# Minibinder design against a SpoU-type tRNA/rRNA methyltransferase

The target was a tRNA/rRNA methyltransferase SpoU type domain-containing protein from Bacteroidota, possibly a single domain of it.

Target sequence: MDRQLTHHEINWAEKRFPLIVACDNWRDPRNVGMAFRLADALGVAELWLGGDTPAPPNRKLSRAARQTDQWVPFRQMPDLAAALKQAREDGYTLIGLEITERSKSIYELDLRQWEKLILVVGAESEGVGPEIIPRLDCCAHLPMFGRNTSLNVATALSMALGEIARQWNV

Starting binder sequence: NDDANIEARKRQIRMLIAYLRENGHKMSEEAIGQYAAILSILLDSLEEESDDEQNKEDVQAMRAEYRAEVRKLRQ

Structure prediction before any mutation:
Amino acid sequence: MDRQLTHHEINWAEKRFPLIVACDNWRDPRNVGMAFRLADALGVAELWLGGDTPAPPNRKLSRAARQTDQWVPFRQMPDLAAALKQAREDGYTLIGLEITERSKSIYELDLRQWEKLILVVGAESEGVGPEIIPRLDCCAHLPMFGRNTSLNVATALSMALGEIARQWNV
Amino acid sequence: NDDANIEARKRQIRMLIAYLRENGHKMSEEAIGQYAAILSILLDSLEEESDDEQNKEDVQAMRAEYRAEVRKLRQ
Repeated sequence: MDRQLTHHEINWAEKRFPLIVACDNWRDPRNVGMAFRLADALGVAELWLGGDTPAPPNRKLSRAARQTDQWVPFRQMPDLAAALKQAREDGYTLIGLEITERSKSIYELDLRQWEKLILVVGAESEGVGPEIIPRLDCCAHLPMFGRNTSLNVATALSMALGEIARQWNV
Repeated sequence: NDDANIEARKRQIRMLIAYLRENGHKMSEEAIGQYAAILSILLDSLEEESDDEQNKEDVQAMRAEYRAEVRKLRQ
């Protein structure tokens, strides 16, 4: 007997962004919940919850996710650096959301040049871990001009995803 | 709440709304929906983090603005 696919099953089978979002040692489960909401909205292929990043099941996470953690695909990656190495061998471009000496504004990068992408986002205070930085193909930053450049990680992710969506869907 | 952080988020939201207004006629229905979802999430987050009356007014105005753009594009 054939069965009707649910709404989220259809969305993931027809995903529009060959994009993975990797959270590197996030701490606040509410921020992870927001990442789930964003992934659901954009049809992100998968969330990678790296190192000690909180994962479902988690009450604070699920509340912030508005239950999207029930259907958005994710994996726990205790060794995110190893997972990223394998993904690069599988043809993913690895971009870190980080300010470095060589980073470029995400608004100045032509993201359409890459066929599939992993966006790595580090913790608010620590950024992307030192073990992970050397594995990245490049780093992109959000231009900030105020003296306080600290930005909530879920907000940073939403801004980066907004630019990716702008470039890939138009 | 960090004022510089809040203003950066408002700039992002305004940039996305402007992009939708200027380019929405060339976007697929699916892309329009994605922009609307991102705008909704950004505005919800800002509203939850701010008790400031001006920020609440700004959020309400931006929400009405993007919804009007989406409605125009779907006619």

All structures and binding outcomes here are computed predictions, with no experiment behind them.

Step 1. D2E, at the start of the binder's first helix, left predicted affinity about the same. D2 had formed a hydrogen bond with N148 in a target loop, whereas the longer glutamate kept the charge but found no lasting partner. That bond therefore seemed to matter little. The starting design remained the reference, meaning the best design so far and the basis for the next change.

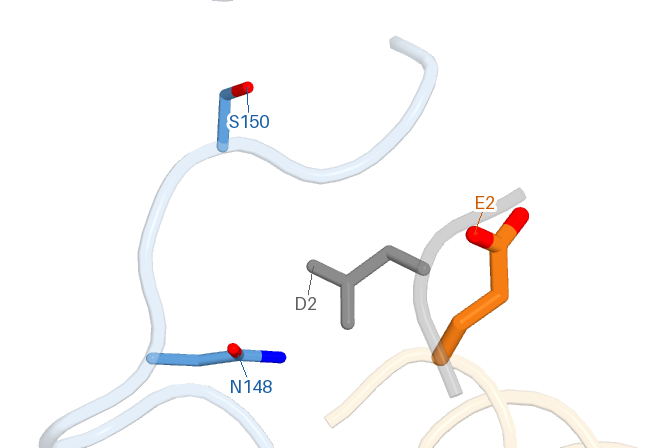
D2E near target N148 and S150, with the old side chain in gray, the new one in orange and target residues in blue. In every panel, a dashed line is a polar contact in that particular model; the text follows the consensus of the predictions, so the two can differ.

Step 2. With E30K, in the binder's second helix, computed binding went up. The glutamate had made no stable contact, while the lysine lay against target N169. The binder also shifted: its R9 moved from target T155 to N152, its Q12 left M159 for L151, and its L16 reached M159. The gain may have come from this repositioning as much as from the lysine's own contact. E30K was carried forward.

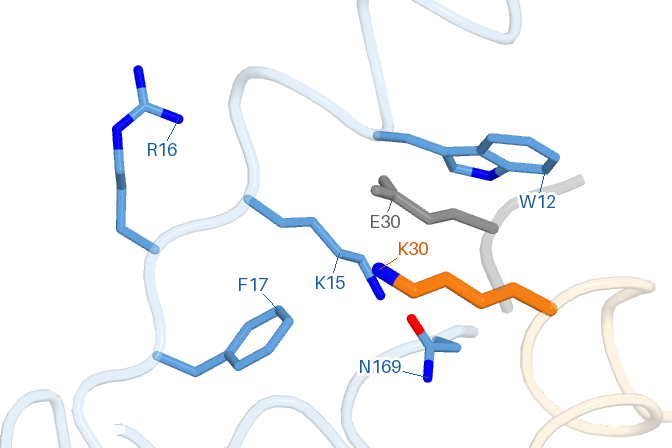
E30K with target W12, K15, R16, F17 and N169.

Step 3. E48D, further along the second helix, was predicted to strengthen binding. Both glutamate and aspartate formed a salt bridge with R66 in a target loop, so the contacts did not explain the difference. One possibility is that the shorter side chain gave up less freedom in making the same ion pair. E48D joined the reference.

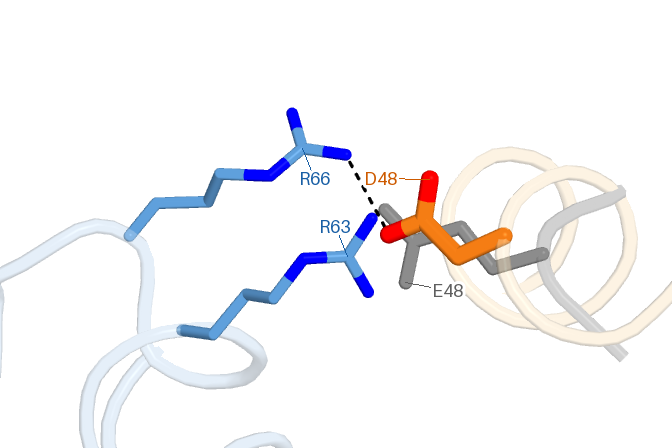
E48D beside target R63 and R66.

Step 4. Predicted affinity was far lower with R9M, in the first helix. In this reference, binder R9 had no persistent contact with the target, and methionine only grazed target T155. The change thus replaced a charged side chain with a hydrophobic one that found little to cover in this pose, though that hardly accounted for so large a drop. It was not kept.

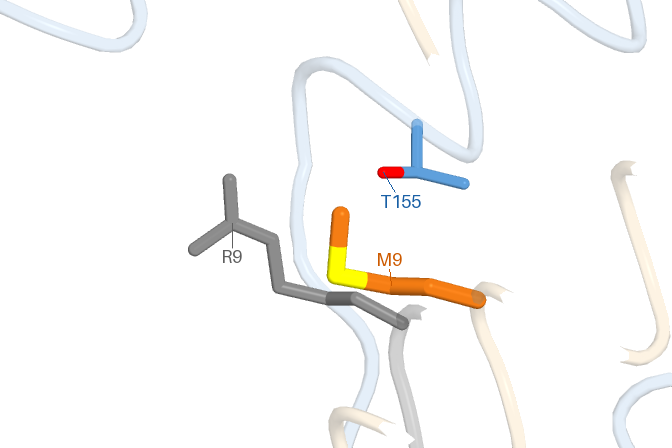
R9M near target T155.

Step 5. Y19H, later in the first helix, was predicted to weaken binding. The binder's tyrosine had rested against target Y107 and formed a hydrogen bond with target R166. The smaller histidine maintained neither interaction, which probably explained the loss in this setting. The reference kept Y19.

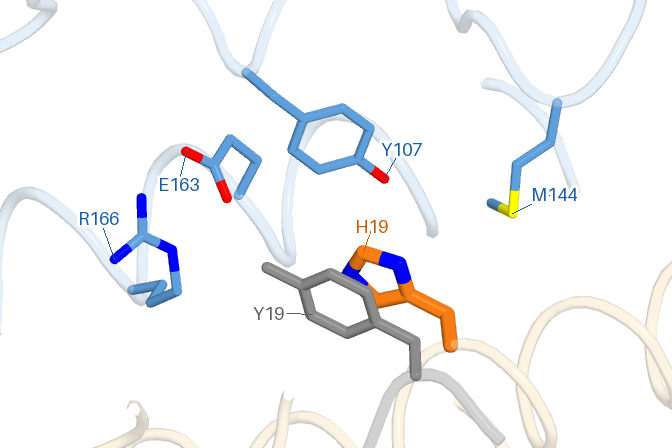
Y19H among target Y107, M144, E163 and R166.

Step 6. Computed binding went down with S45M, in the second helix. The serine had touched target M34, and methionine extended to A154 and T155 as well, but the binder shifted. Binder R9 and Q12 picked up target T155 and M159, and binder Q34 bonded to the backbone of target L42. Meanwhile, binder Q12, M15 and M27 lost their contacts with target L151, F145 and R166, respectively. The larger side chain apparently pushed the binder into a less favorable position, and S45 stayed.

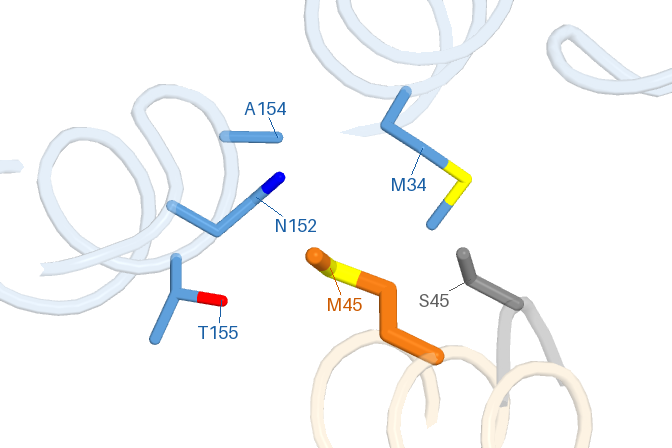
S45M with target M34, N152, A154 and T155.

Step 7. I38V and D44N were made together in the second helix, and predicted affinity was far lower. Binder I38 had nestled against target L42 and S158, while binder D44 had formed salt bridges with target R37 and R66. The variant could not be placed on the target with confidence, so its contacts were unknown. Valine removed some hydrophobic bulk and asparagine removed a negative charge, and either or both could have been responsible. Both changes were dropped.

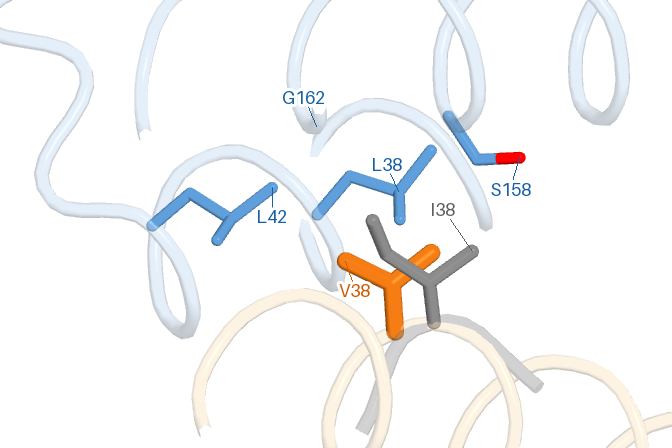
I38V with target L38, L42, S158 and G162.

Step 8. Q34Y, in the second helix, was predicted to strengthen binding. The glutamine had lain against target L42 and A165 and formed a hydrogen bond with N169. Tyrosine preserved all of this and added close contact with target F17 and N169, while binder A31 came to touch target R166. An aromatic ring with a polar tip seemed well suited to this mostly hydrophobic patch with an asparagine at its edge. The variant became the reference.

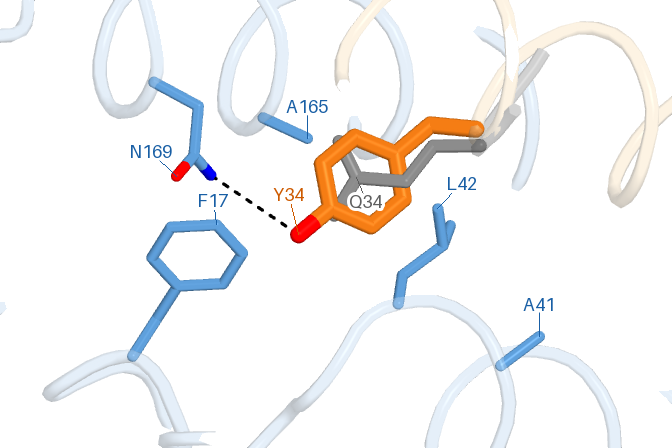
Q34Y among target F17, A41, L42, A165 and N169.

Step 9. Y19H was combined with M27F, in the loop after the binder's first helix, and computed binding went up. Histidine lay against target Y107, as tyrosine had, and phenylalanine took over the methionine's contact with target R166. Binder Q12 also reached target F145. Unlike in step 5, Y19 had no hydrogen bond to lose and histidine held on to Y107. An aromatic ring can also sit favorably against an arginine, which may have helped F27. However, M27F was never tried alone and the reference had changed since step 5, so neither change could be credited individually. Both were carried forward.

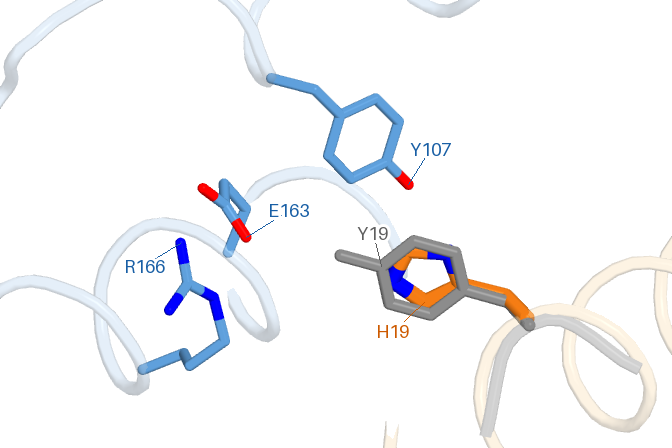
Y19H with target Y107, E163 and R166.

Step 10. D3A, near the binder's N terminus, made no appreciable difference to predicted affinity. Neither aspartate nor alanine engaged the target consistently, as would be expected for a position outside the interface. Elsewhere, binder R9 lost touch with target N152, and binder K30 came close to the similarly charged target K15, with no evident net effect. The reference was unchanged.

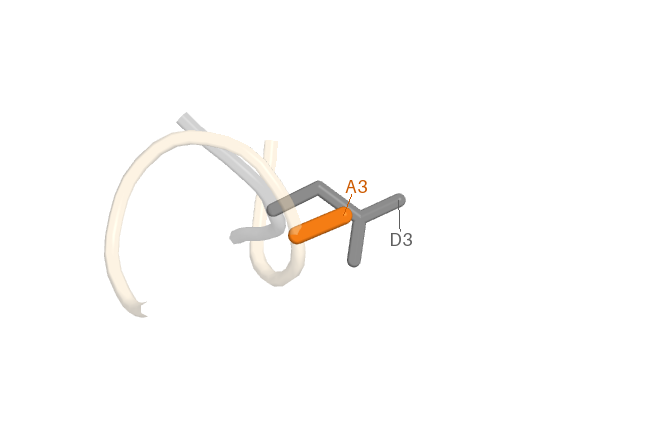
D3A, with no target residue close enough to be drawn.

Step 11. Computed binding held about level with D44E, in the second helix. Glutamate kept the aspartate's salt bridges with target R37 and R66, although it no longer lay snugly against R66. Binder I41 gained contact with target M34, and binder Q12 lost target F145. These arginines appeared to accept an acidic side chain of either length. D44 was retained.

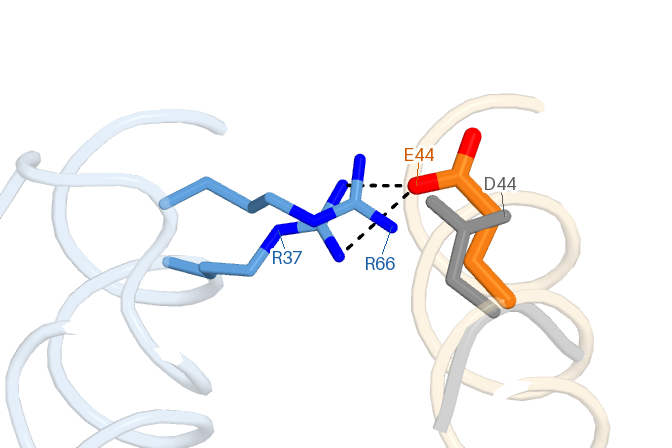
D44E beside target R37 and R66.

Step 12. R9M was made on the current reference, and predicted affinity was higher. The arginine had touched target N152, and methionine kept that contact while also reaching target M34. Binder N5 gained a hydrogen bond with N152, and binder A8 settled against target S150 and L151. In exchange, binder Q12 lost target F145 and its bond to the S150 backbone, and binder D44 sat less closely against target R66. In contrast to step 4, the methionine now had a hydrophobic partner, perhaps because the intervening changes had altered how the first helix sat. R9M was carried forward.

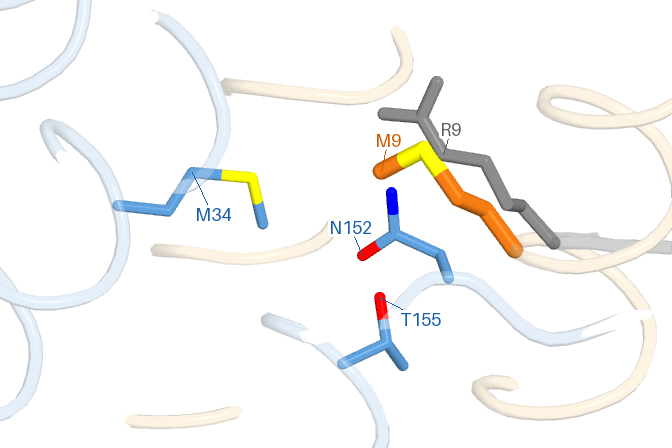
R9M with target M34, N152 and T155.

Step 13. A8S, in the first helix, was predicted to weaken binding. The alanine had fitted against target S150 and L151, and serine traded this for a hydrogen bond to the S150 backbone. Binder R11 lost its own bond to that backbone, and binder M15 lost contact with target M159. The new hydroxyl may simply have displaced an existing bond while giving up a nonpolar fit. The reference kept A8.

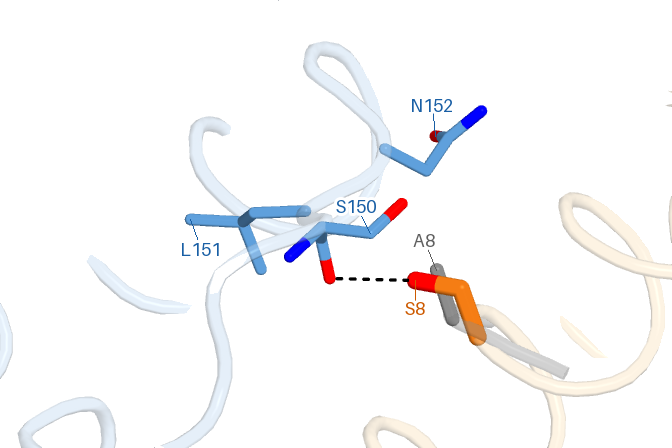
A8S beside target S150, L151 and N152.

Step 14. With N5D, one turn earlier in the same helix, computed binding went down. The asparagine had formed a hydrogen bond with target N152, but aspartate held no lasting contact. Binder A8 and M15 also came away from target L151 and M159. Aspartate's side chain cannot donate a hydrogen bond, and its charge may have been unwelcome near target E124. The change was discarded.

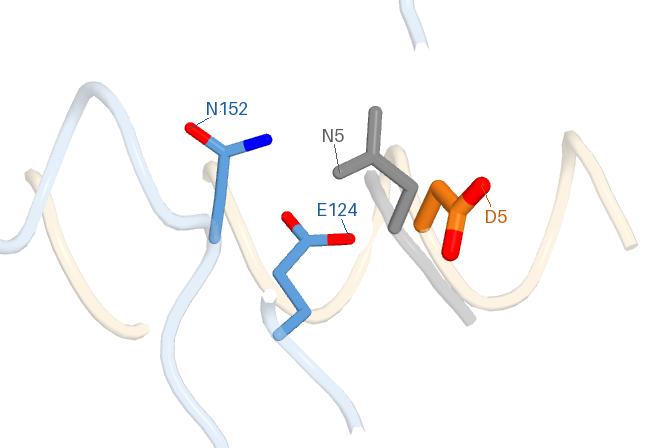
N5D near target E124 and N152.

Step 15. Predicted affinity was far lower with M9N, in the first helix. The methionine had spanned target M34 and N152, whereas the shorter, polar asparagine only brushed N152. The hydrogen bond from binder N5 to N152 disappeared too, as did the fit of binder A8 against target S150 and L151. This suggested that in the current pose M9 helped seat the whole start of the helix. M9 was retained.

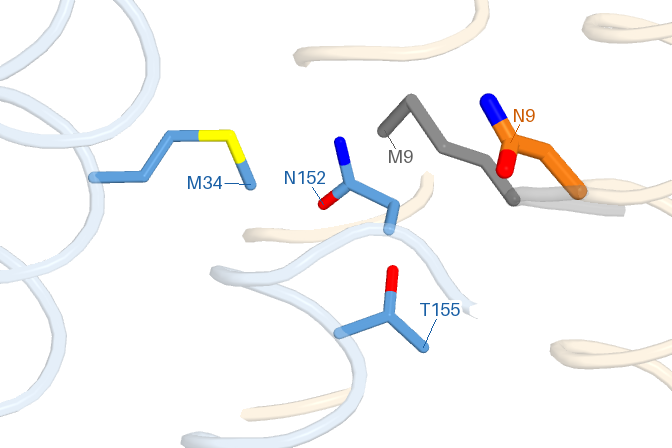
M9N with target M34, N152 and T155.

The best design overall came from step 12 and carried R9M, Y19H, M27F, E30K, Q34Y and E48D. Its predicted affinity was far higher than that of the starting design, and its interface was modelled with confidence.

Final binder sequence: NDDANIEAMKRQIRMLIAHLRENGHKFSEKAIGYYAAILSILLDSLEDESDDEQNKEDVQAMRAEYRAEVRKLRQ

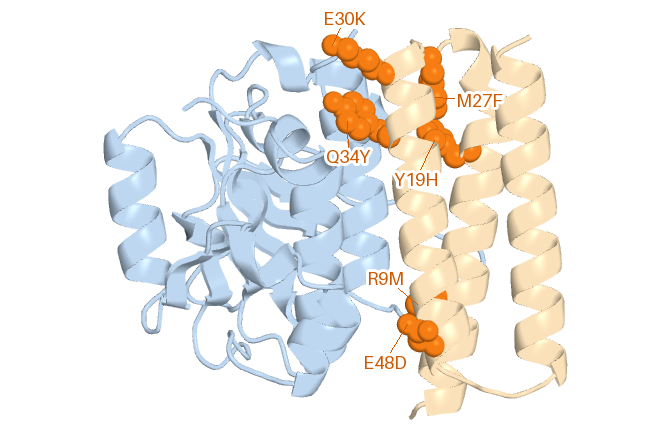
The final complex, with the target in pale blue, the binder in pale orange and the side chains that differ from the start as orange spheres.

Against this target, the predictions favored a largely hydrophobic interface with acidic residues at one edge. On the binder's first helix, they favored a neutral amide at position 5 for target N152, a small nonpolar residue at 8 for S150 and L151, and methionine at 9, provided it could reach target M34. Binder Q12, M15 and L16 gathered around target M159 in the final model, although they were never varied.

Further along the binder, histidine at 19 and phenylalanine at 27 were favored as a pair, facing target Y107 and R166. Lysine was preferred to glutamate at 30, and tyrosine to glutamine at 34, where it covered target F17, L42 and A165. Binder I38, I41 and L42 continued the nonpolar face, with a small residue favored at 45. Target R37 and R66 were well served by either acid at binder position 44, and R66 by aspartate at 48.

The predictions disfavored aspartate at binder position 5, serine at 8, asparagine at 9, methionine at 45, and shrinking I38 while neutralizing D44. R9M and Y19H each lowered computed binding in one setting and appeared in an improved design in another, so their value seemed to depend on the rest of the binder.